Tuning a nanobody against a SnoaL-like protein

The starting design is a 118-residue nanobody that sits across a helix and the neighboring strands and loops of its target, a SnoaL-like domain-containing protein from Geodermatophilus.

Target sequence: MASGLALQDIHPAVERTVDDGDVEGFVALYTADACLVGPDGATVVGAEAIREAMTPLFALRGRMTVTTRHVVEVGDLALMSSEWSYTAGDVRLSGITSEVVQRQPDGGWLYVIDHPYAAPASGATAPEAQAPATAGA

Starting binder: QVQLVETGGGLVQAGGSLRLSCATSGFTLKYFDMGWYRQAPGKERELVASITRGGSTNYADSVKGRFTISRDNAKNTISLEMNSLKPDDTAVYYCNIILFGGLTLDNWGQGTQVTVSS

Backbone model:
């Protein structure tokens, strides 16, 4: 149950869901209309789209480390940033985030906007993003 | 862990055909979108074809109508049928997983050389 998480528990919950391969637990950290931003700036909106976008990463059964960089809480909104790394065997991904979470009626916090690729991780080259073929969806 | 092995390249005359194969292991192929990329000498690697988990395909304008990407999840294989080859198709060809936003893994295979002579 993602509703009811304290603000400081959001990043640990992300780590736990990834480490456990728990894509449903991960999606539960987002509001119903939340936006996830990709490295190319494209976005997906809503739980089903976020699940689809993230399922491959969870299927690799890697491990994630998330280190909070800052948290700025104003009323029912918080702006957060973290540095994350993900490894699955020889596969490595990393980034620095820009995140907006919102306090829910039950007092817990959920993501409204999650941008995991706002900047490259410290000392890392930005994740390689290859443009899809131009012939559309 | 994740491994991608490309085969099927070779030397062919312009107008000819080749079929490339990508053997995958270390992941369950049916959960992943996949792409074929190529890299010519002195050029950046470019996506030439992609195929989603659901079978939808996309192609770069330069290969549209000539290349066909396909997948066989039971055999852990992605294929690229290349017809009407041109000298400009000369490159090393690679397959890879495509993640959200077009992100690829850093774990490229050795690739397979395609050389098209005029």
């Amino acid at each position: 149950m993602a509703s009811g998480l304290a603000l400081q528990d959001i990043h640990p919950a992300v780590e736990r869901t990834v480490d456990d391969g728990d894509v449903e637990g991960f999606v539960a950290l987002y509001t119903a209309d939340a936006c996830l931003v990709g490295p190319d700036g494209a976005t997906v909106v809503g739980a089903e789209a976020i699940r689809e976008a993230m399922t491959p990463l969870f299927a690799l059964r890697g491990r994630m480390t998330v280190t909070t960089r800052h948290v700025v809480e104003v009323g029912d909104l918080a702006l957060m940033s973290s540095e994350w790394s993900y490894t699955a065997g020889d596969v490595r991904l990393s980034g620095i985030t820009s995140e907006v979470v919102q306090r829910q009626p039950d007092g817990g916090w959920l993501y409204v906007i999650d941008h995991p690729y706002a900047a490259p991780a410290s000392g890392a080259t930005a994740p390689e993003a290859q443009a899809p073929a131009t012939a559309g969806a | 862990q994740v491994q991608l092995v490309e085969t099927g390249g070779g030397l062919v005359q312009a107008g000819g055909s080749l079929r490339l194969s990508c053997a995958t292991s270390g992941f369950t192929l049916k959960y992943f979108d996949m792409g074929w990329y190529r890299q010519a000498p002195g050029k950046e690697r470019e996506l030439v074809a992609s195929i989603t988990r659901g079978g939808s395909t996309n192609y770069a304008d330069s290969v549209k109508g000539r290349f066909t990407i396909s997948r066989d999840n039971a055999k852990n294989t992605i294929s690229l049928e290349m017809n009407s080859l041109k000298p400009d198709d000369t490159a090393v060809y690679y397959c890879n997983i495509i993640l959200f936003g077009g992100l690829t893994l850093d774990n490229w295979g050795q690739g397979t050389q395609v050389t098209v002579s005029s």

Numbering is sequential along each chain and follows no antibody scheme. Of the binder's three recognition loops, CDR1 lays Tyr31 and Phe32 against the target helix around Pro56, Ala59 and Leu60, while CDR2 reaches the backbone of target Glu52 with Arg53. CDR3 sets Phe100 against a nonpolar patch between strands and helix, Leu103 against target Tyr117 and Pro127, and Leu105 against target Val91. All structures and effects on binding described here come from computation rather than experiment.

1. The binder is altered by L105V, and its predicted grip on the target tightens. This CDR3 side chain rests against target Val91 both before and after, while binder Leu103 gains a contact with target Pro39. The shorter valine may let the loop settle more closely without giving up its own nonpolar partner. The edit is carried forward.

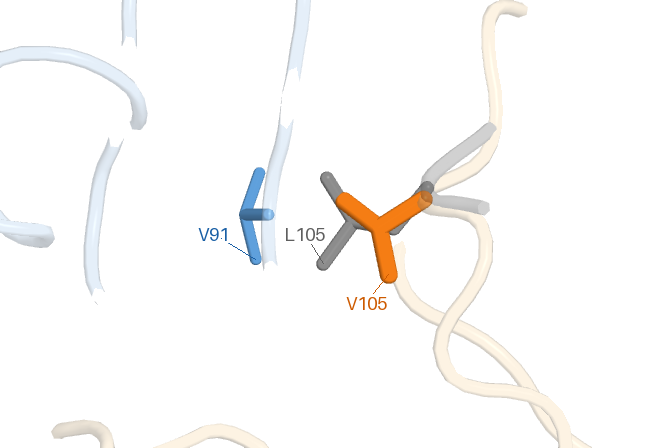
L105V beside target Val91, with the old side chain in gray, the new one in orange and the target in blue. Only one of the repeated predictions is pictured each time, with dashes for its possible hydrogen bonds; the text counts only contacts that most of the models share.

2. Carrying F32I, F100L and G101K, the mutant is predicted to bind far more weakly than the best design so far. Binder Phe100 covers target Leu36, Val37, Gly38, Val44 and Ala53, whereas Leu100, in a shifted pose, meets Pro39 and Tyr117 instead. Binder Ile32 loses target Ala59, and Lys101 leans on target Asp40, which glycine only grazes. Vacating the nonpolar patch is a plausible cost, although the edits cannot be separated. None is kept.

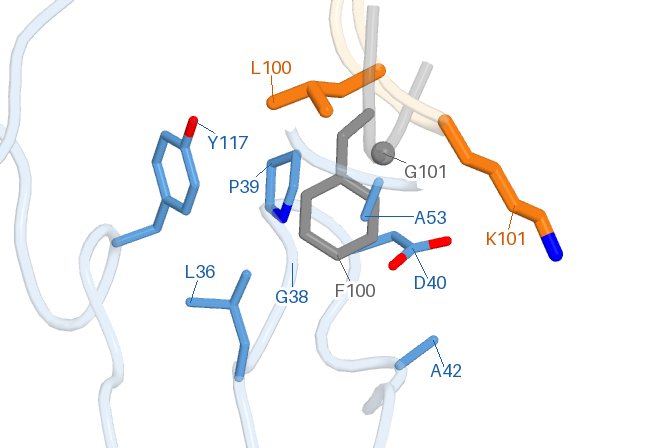
F100L and G101K near target Leu36, Gly38, Pro39, Asp40 and Tyr117.

3. For F32Y, F100W and L103I, the computed change in binding is a large decrease. The mutant cannot be placed reliably on the target, so its contacts are unknown. The edits enlarge the binder rings facing the helix and the nonpolar patch, and reshape the side chain beside target Pro39 and Tyr117. Crowding is one possible cause, and the set is dropped.

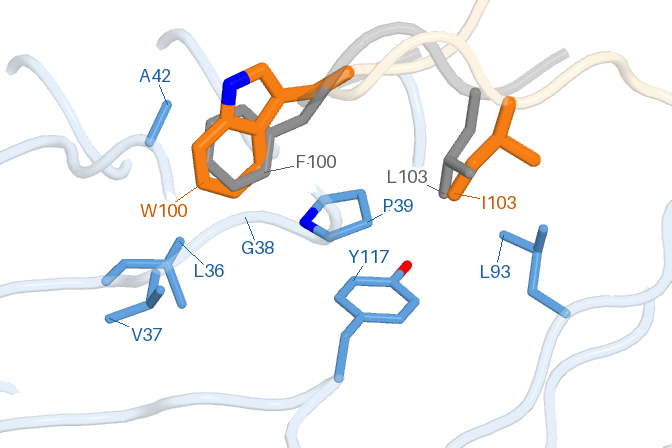
F100W and L103I near target Leu36, Val37, Pro39, Leu93 and Tyr117.

4. Relative to the best design so far, Y31F, F100I and G101L make the modelled interaction much weaker. The binder loses a hydroxyl near target Ala59, its ring on the nonpolar patch, and a glycine near target Pro39 and Asp40. Glycine allows backbone turns that leucine resists, so loop shape may suffer too, but no dependable pose emerges to show it. The edits are discarded.

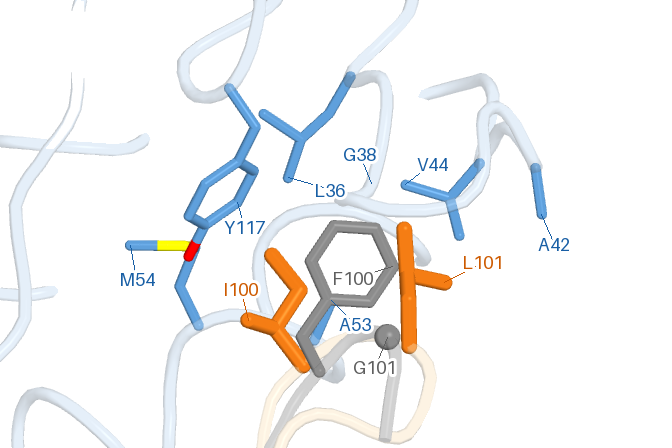
F100I and G101L near target Leu36, Gly38, Val44, Ala53 and Tyr117.

5. According to the model, F32M likely has little or no effect on binding. Binder Met32 touches target Pro56, Ala59 and Leu60 just as phenylalanine does, and a change of pose brings binder Leu99 onto Pro56. A flexible nonpolar chain apparently serves this helix face about as well as a ring. The edit is not adopted here.

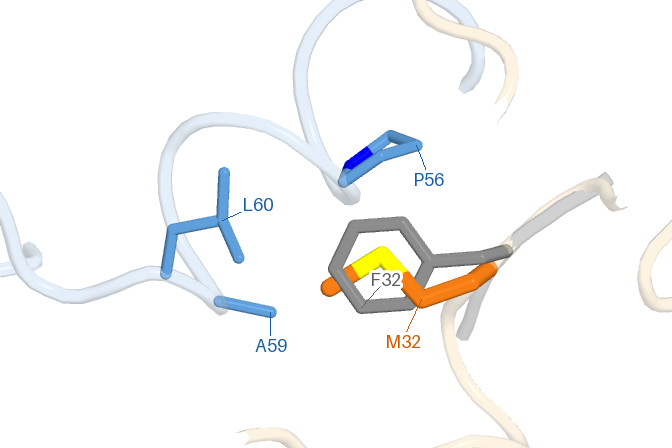
F32M beside target Pro56, Ala59 and Leu60.

6. Predicted affinity with R53L is severely compromised. Binder Arg53 donates a hydrogen bond to the backbone of target Glu52 and lies against Pro56. Leucine's side chain offers neither a donor nor a positive charge, and the mutant finds no trustworthy placement. This suggests that the site favors a long polar partner, and Arg53 stays.

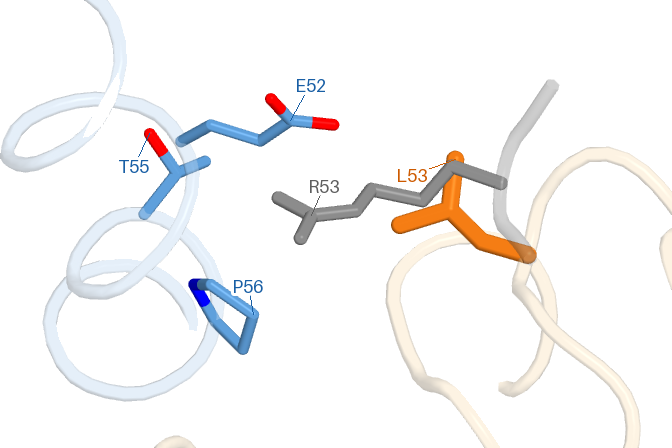
R53L beside target Glu52, Thr55 and Pro56.

7. The binder is altered by F32M, D33N and L103I, and its computed hold on the target tightens. Binder Met32 preserves the helix contacts, Asn33 brushes target Pro56 where aspartate has no steady partner, and Ile103 adds target Pro127 to Pro39 and Tyr117. Binder Leu99 also reaches Pro56. Meanwhile, binder Arg53 exchanges its backbone bond and Pro56 contact for a salt bridge with target Glu52 and contact with Thr55. Removing the negative charge at binder position 33 might free the arginine, but no single edit can be credited. All three are carried forward.

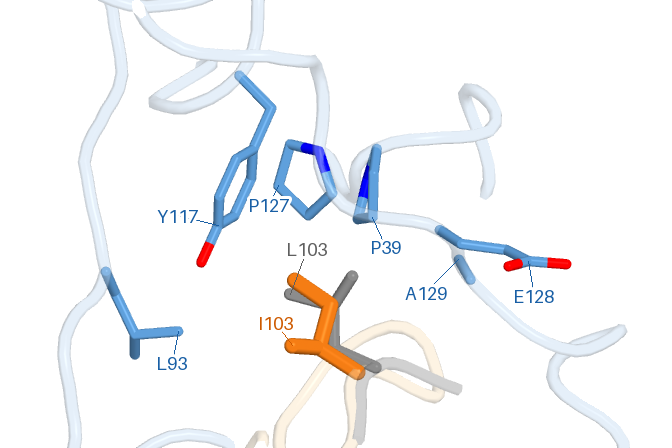
L103I among target Pro39, Leu93, Tyr117 and Pro127.

8. Carrying S50Y, F100W and G102V, the mutant is expected to bind far more weakly than the best design so far. Binder Tyr50 and Val102, replacing residues with little or no contact, form hydrogen bonds to the backbone of the target's C-terminal stretch. Trp100 gains target Pro39, Met54 and Tyr117 but gives up Val37 and Val44. These contacts do not readily explain the loss, and they show that touching more of the target need not help. The edits are dropped.

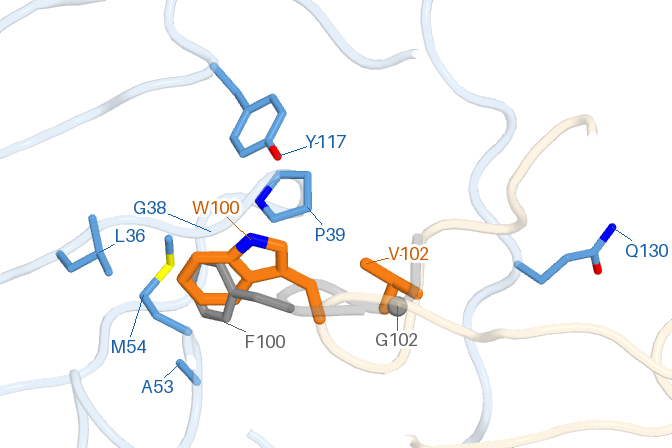
F100W and G102V near target Leu36, Pro39, Met54, Tyr117 and Gln130.

9. For Y31D, the predicted change in binding is an increase. Binder Tyr31 leans on target Ala59, whereas Asp31 sits against Thr55. The binder repositions, so that its Thr28 makes a backbone-to-backbone hydrogen bond with Ala59 and its Ile97 and Leu99 meet target Leu60. In exchange, binder Met32 leaves Ala59 and Ile103 leaves target Pro127. A small polar residue may allow closer seating along the helix. The edit is carried forward.

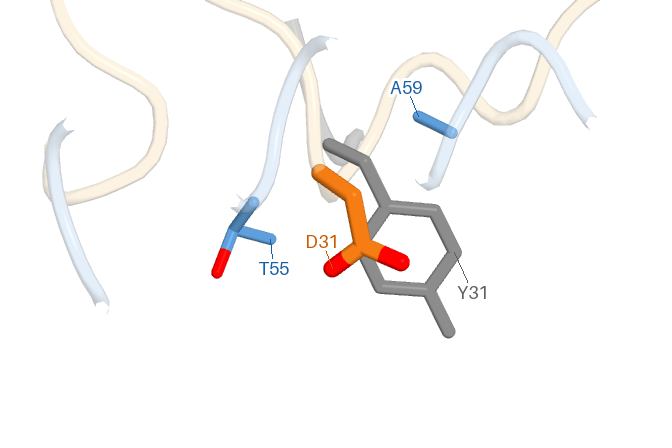
Y31D beside target Thr55 and Ala59.

10. Relative to the best design so far, M32F, F100G and I103E make the computed interaction much weaker. No reliable pose results. Phenylalanine and methionine perform alike at binder position 32 in mutant 5, so suspicion falls on the other edits: one strips the side chain from the nonpolar patch, and the other puts a charge where isoleucine meets target Pro39 and Tyr117. None is kept.

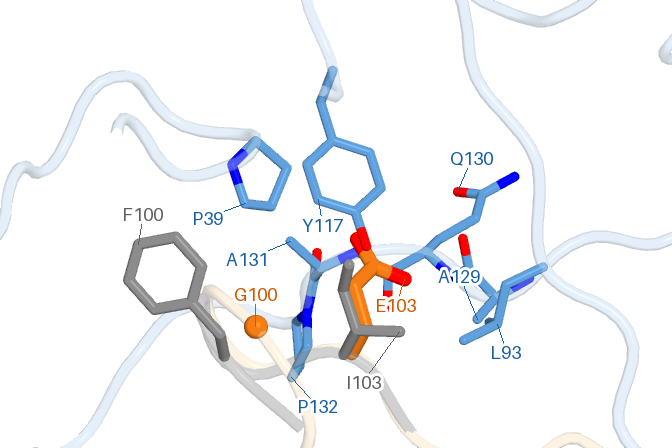
F100G and I103E, with the mutant laid onto the earlier design's pose, near target Pro39, Leu93 and Tyr117.

11. According to the model, F100D likely diminishes binding. The pose changes, and binder Asp100 retains only target Ala53, abandoning Leu36, Val37, Gly38 and Val44. A short, charged side chain presumably cannot cover this surface and gains little there in return for shedding water. Phe100 stays.

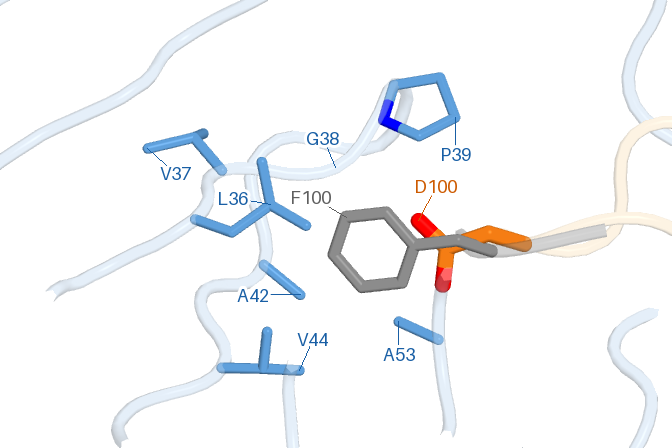
F100D near target Leu36, Val37, Gly38, Val44 and Ala53.

12. Predicted affinity with L99A is badly compromised. Binder Leu99 nestles against target Pro56, Leu57 and Leu60, and with alanine the complex has no well-defined arrangement. A lone methyl group is probably too short to span these residues, which points to the leucine as a hydrophobic anchor. Leu99 is retained.

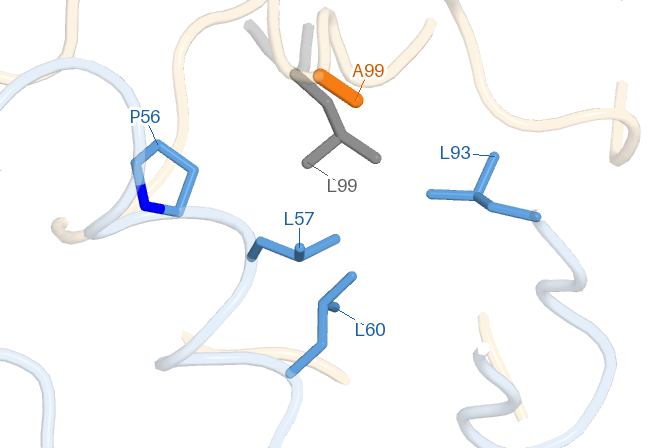
L99A among target Pro56, Leu57, Leu60 and Leu93.

13. The binder is altered by G26V, S50T and F100P, and its modelled grip loosens greatly. Binder Gly26 and Ser50 have no lasting target contacts, whereas Phe100 covers the nonpolar patch. Proline removes that aromatic ring and constrains the backbone, making it a natural suspect, but the mutant's placement is uncertain and the other edits could disturb their own loops. All are discarded.

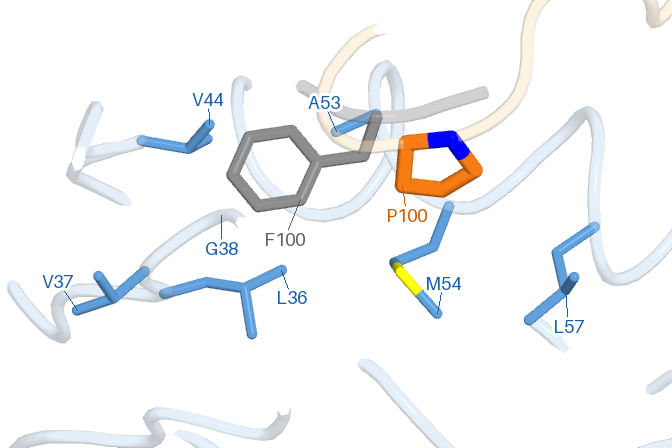
F100P near target Leu36, Val37, Val44, Ala53 and Leu57.

14. Carrying D31V, the mutant is predicted to bind more weakly than the best design so far. Binder Val31 contacts target Ala59 instead of Thr55, much as tyrosine does. Binder Met32 and Ile103 recover their earlier contacts, but Phe27 and Ile97 leave target Leu60, and Thr28 loses its backbone bond. Since valine is also small, aspartate's advantage seems to involve polarity or shape rather than size alone. Asp31 stays.

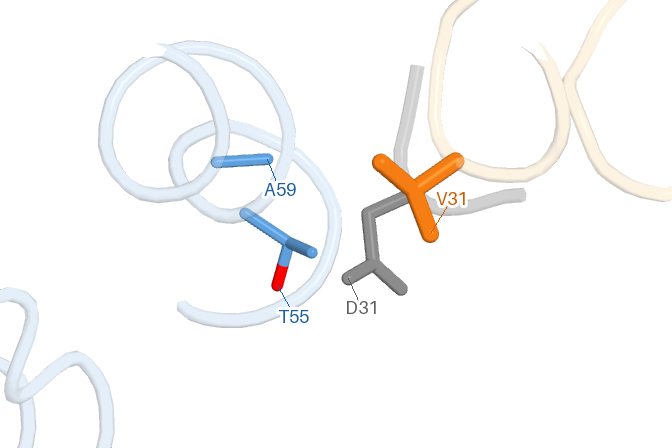
D31V beside target Thr55 and Ala59.

15. For T28S, the computed change in binding is essentially none. Binder Thr28 rests on target Ala59, bonds to its backbone and hydrogen-bonds to Arg61, while Ser28 merely skims Ala59. A new contact between binder Leu47 and target Pro132 may compensate, or those hydrogen bonds may be worth little in competition with water. The edit is not adopted.

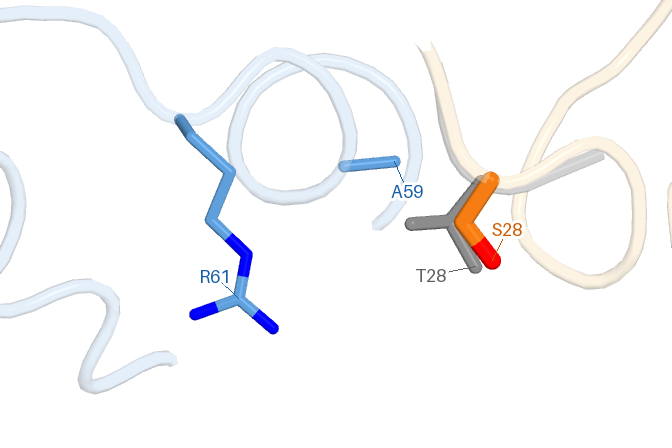
T28S beside target Ala59 and Arg61.

16. Relative to the best design so far, F100Y makes the predicted interaction neither clearly stronger nor weaker. Binder Tyr100 keeps all of phenylalanine's contacts and adds hydrogen bonds to the backbone of target Leu36, Gly38 and Ala42. The shared ring appears to do the work, with the new bonds perhaps only repaying the cost of removing water from the hydroxyl. Phe100 is retained.

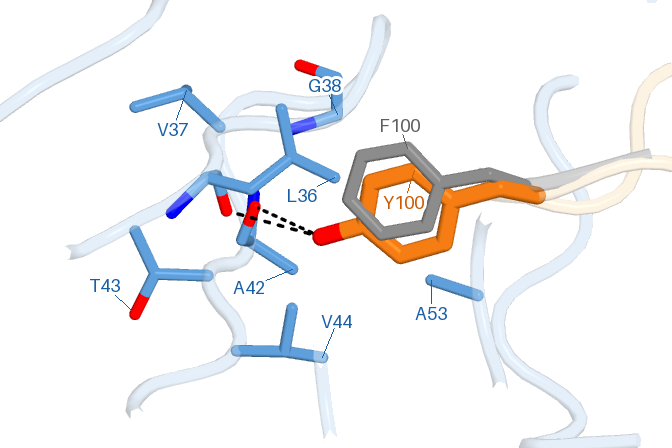
F100Y among target Leu36, Val37, Gly38, Ala42, Val44 and Ala53.

17. According to the model, L29V, T104S and V105L together likely diminish binding. Locally, little changes: binder position 29 still lacks a steady partner, 104 still only grazes the target, and 105 still meets target Val91. The pose moves, however. Binder Asp31 slides from target Thr55 to Ala59, Thr28 loses its backbone bond and Ile97 leaves target Leu60, while Met32 and Arg53 regain helix contacts. The result agrees with the preference for valine in mutant 1, though it does not isolate that edit. The set is dropped.

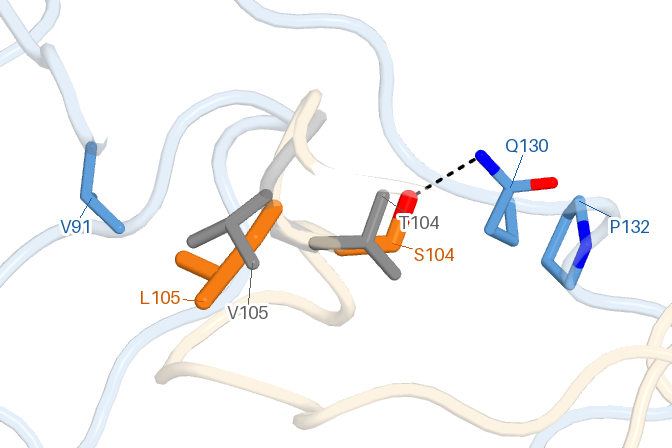
T104S and V105L near target Val91, Gln130 and Pro132.

The best design overall is mutant 9, which carries Y31D, F32M, D33N, L103I and L105V. It is predicted to bind far better than the starting design, and its interface is modelled with confidence.

Final binder: QVQLVETGGGLVQAGGSLRLSCATSGFTLKDMNMGWYRQAPGKERELVASITRGGSTNYADSVKGRFTISRDNAKNTISLEMNSLKPDDTAVYYCNIILFGGITVDNWGQGTQVTVSS

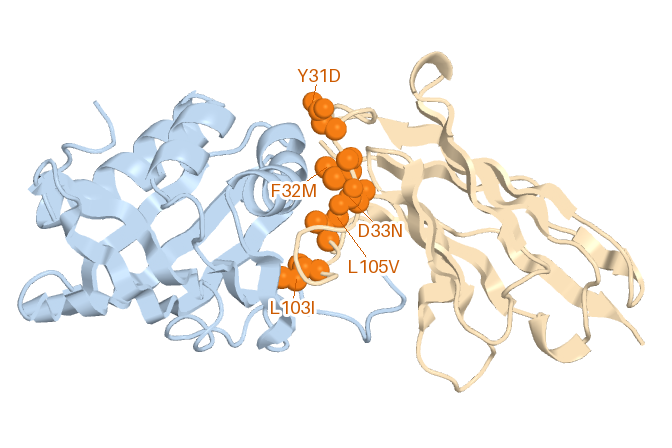
The whole final complex, with the target in pale blue, the binder in pale orange and the side chains that differ from the start as orange spheres.

Against this target, the predictions favor a hydrophobic CDR3. Binder position 100 suits phenylalanine or tyrosine, spread over target Leu36, Val37, Gly38, Val44 and Ala53, and position 99 needs the reach of leucine toward target Pro56, Leu57 and Leu60. Binder Phe27, Ile97 and a methionine or phenylalanine at 32 complete the cover of the helix. Valine is preferred to leucine at 105, opposite target Val91. Binder Ile103, against target Pro39 and Tyr117, and Asn33 are supported only as part of a combined change.

Around this core, the predictions favor polar binder residues: arginine at 53 to pair with target Glu52, and aspartate at 31 beside target Thr55. They argue against alanine at 99, aspartate at 100, leucine at 53, and tyrosine or valine at 31. Every combination that replaces Phe100 also fares much worse, so the safest course is to preserve that ring and the seating along the helix, and to avoid treating extra contacts as gains in themselves.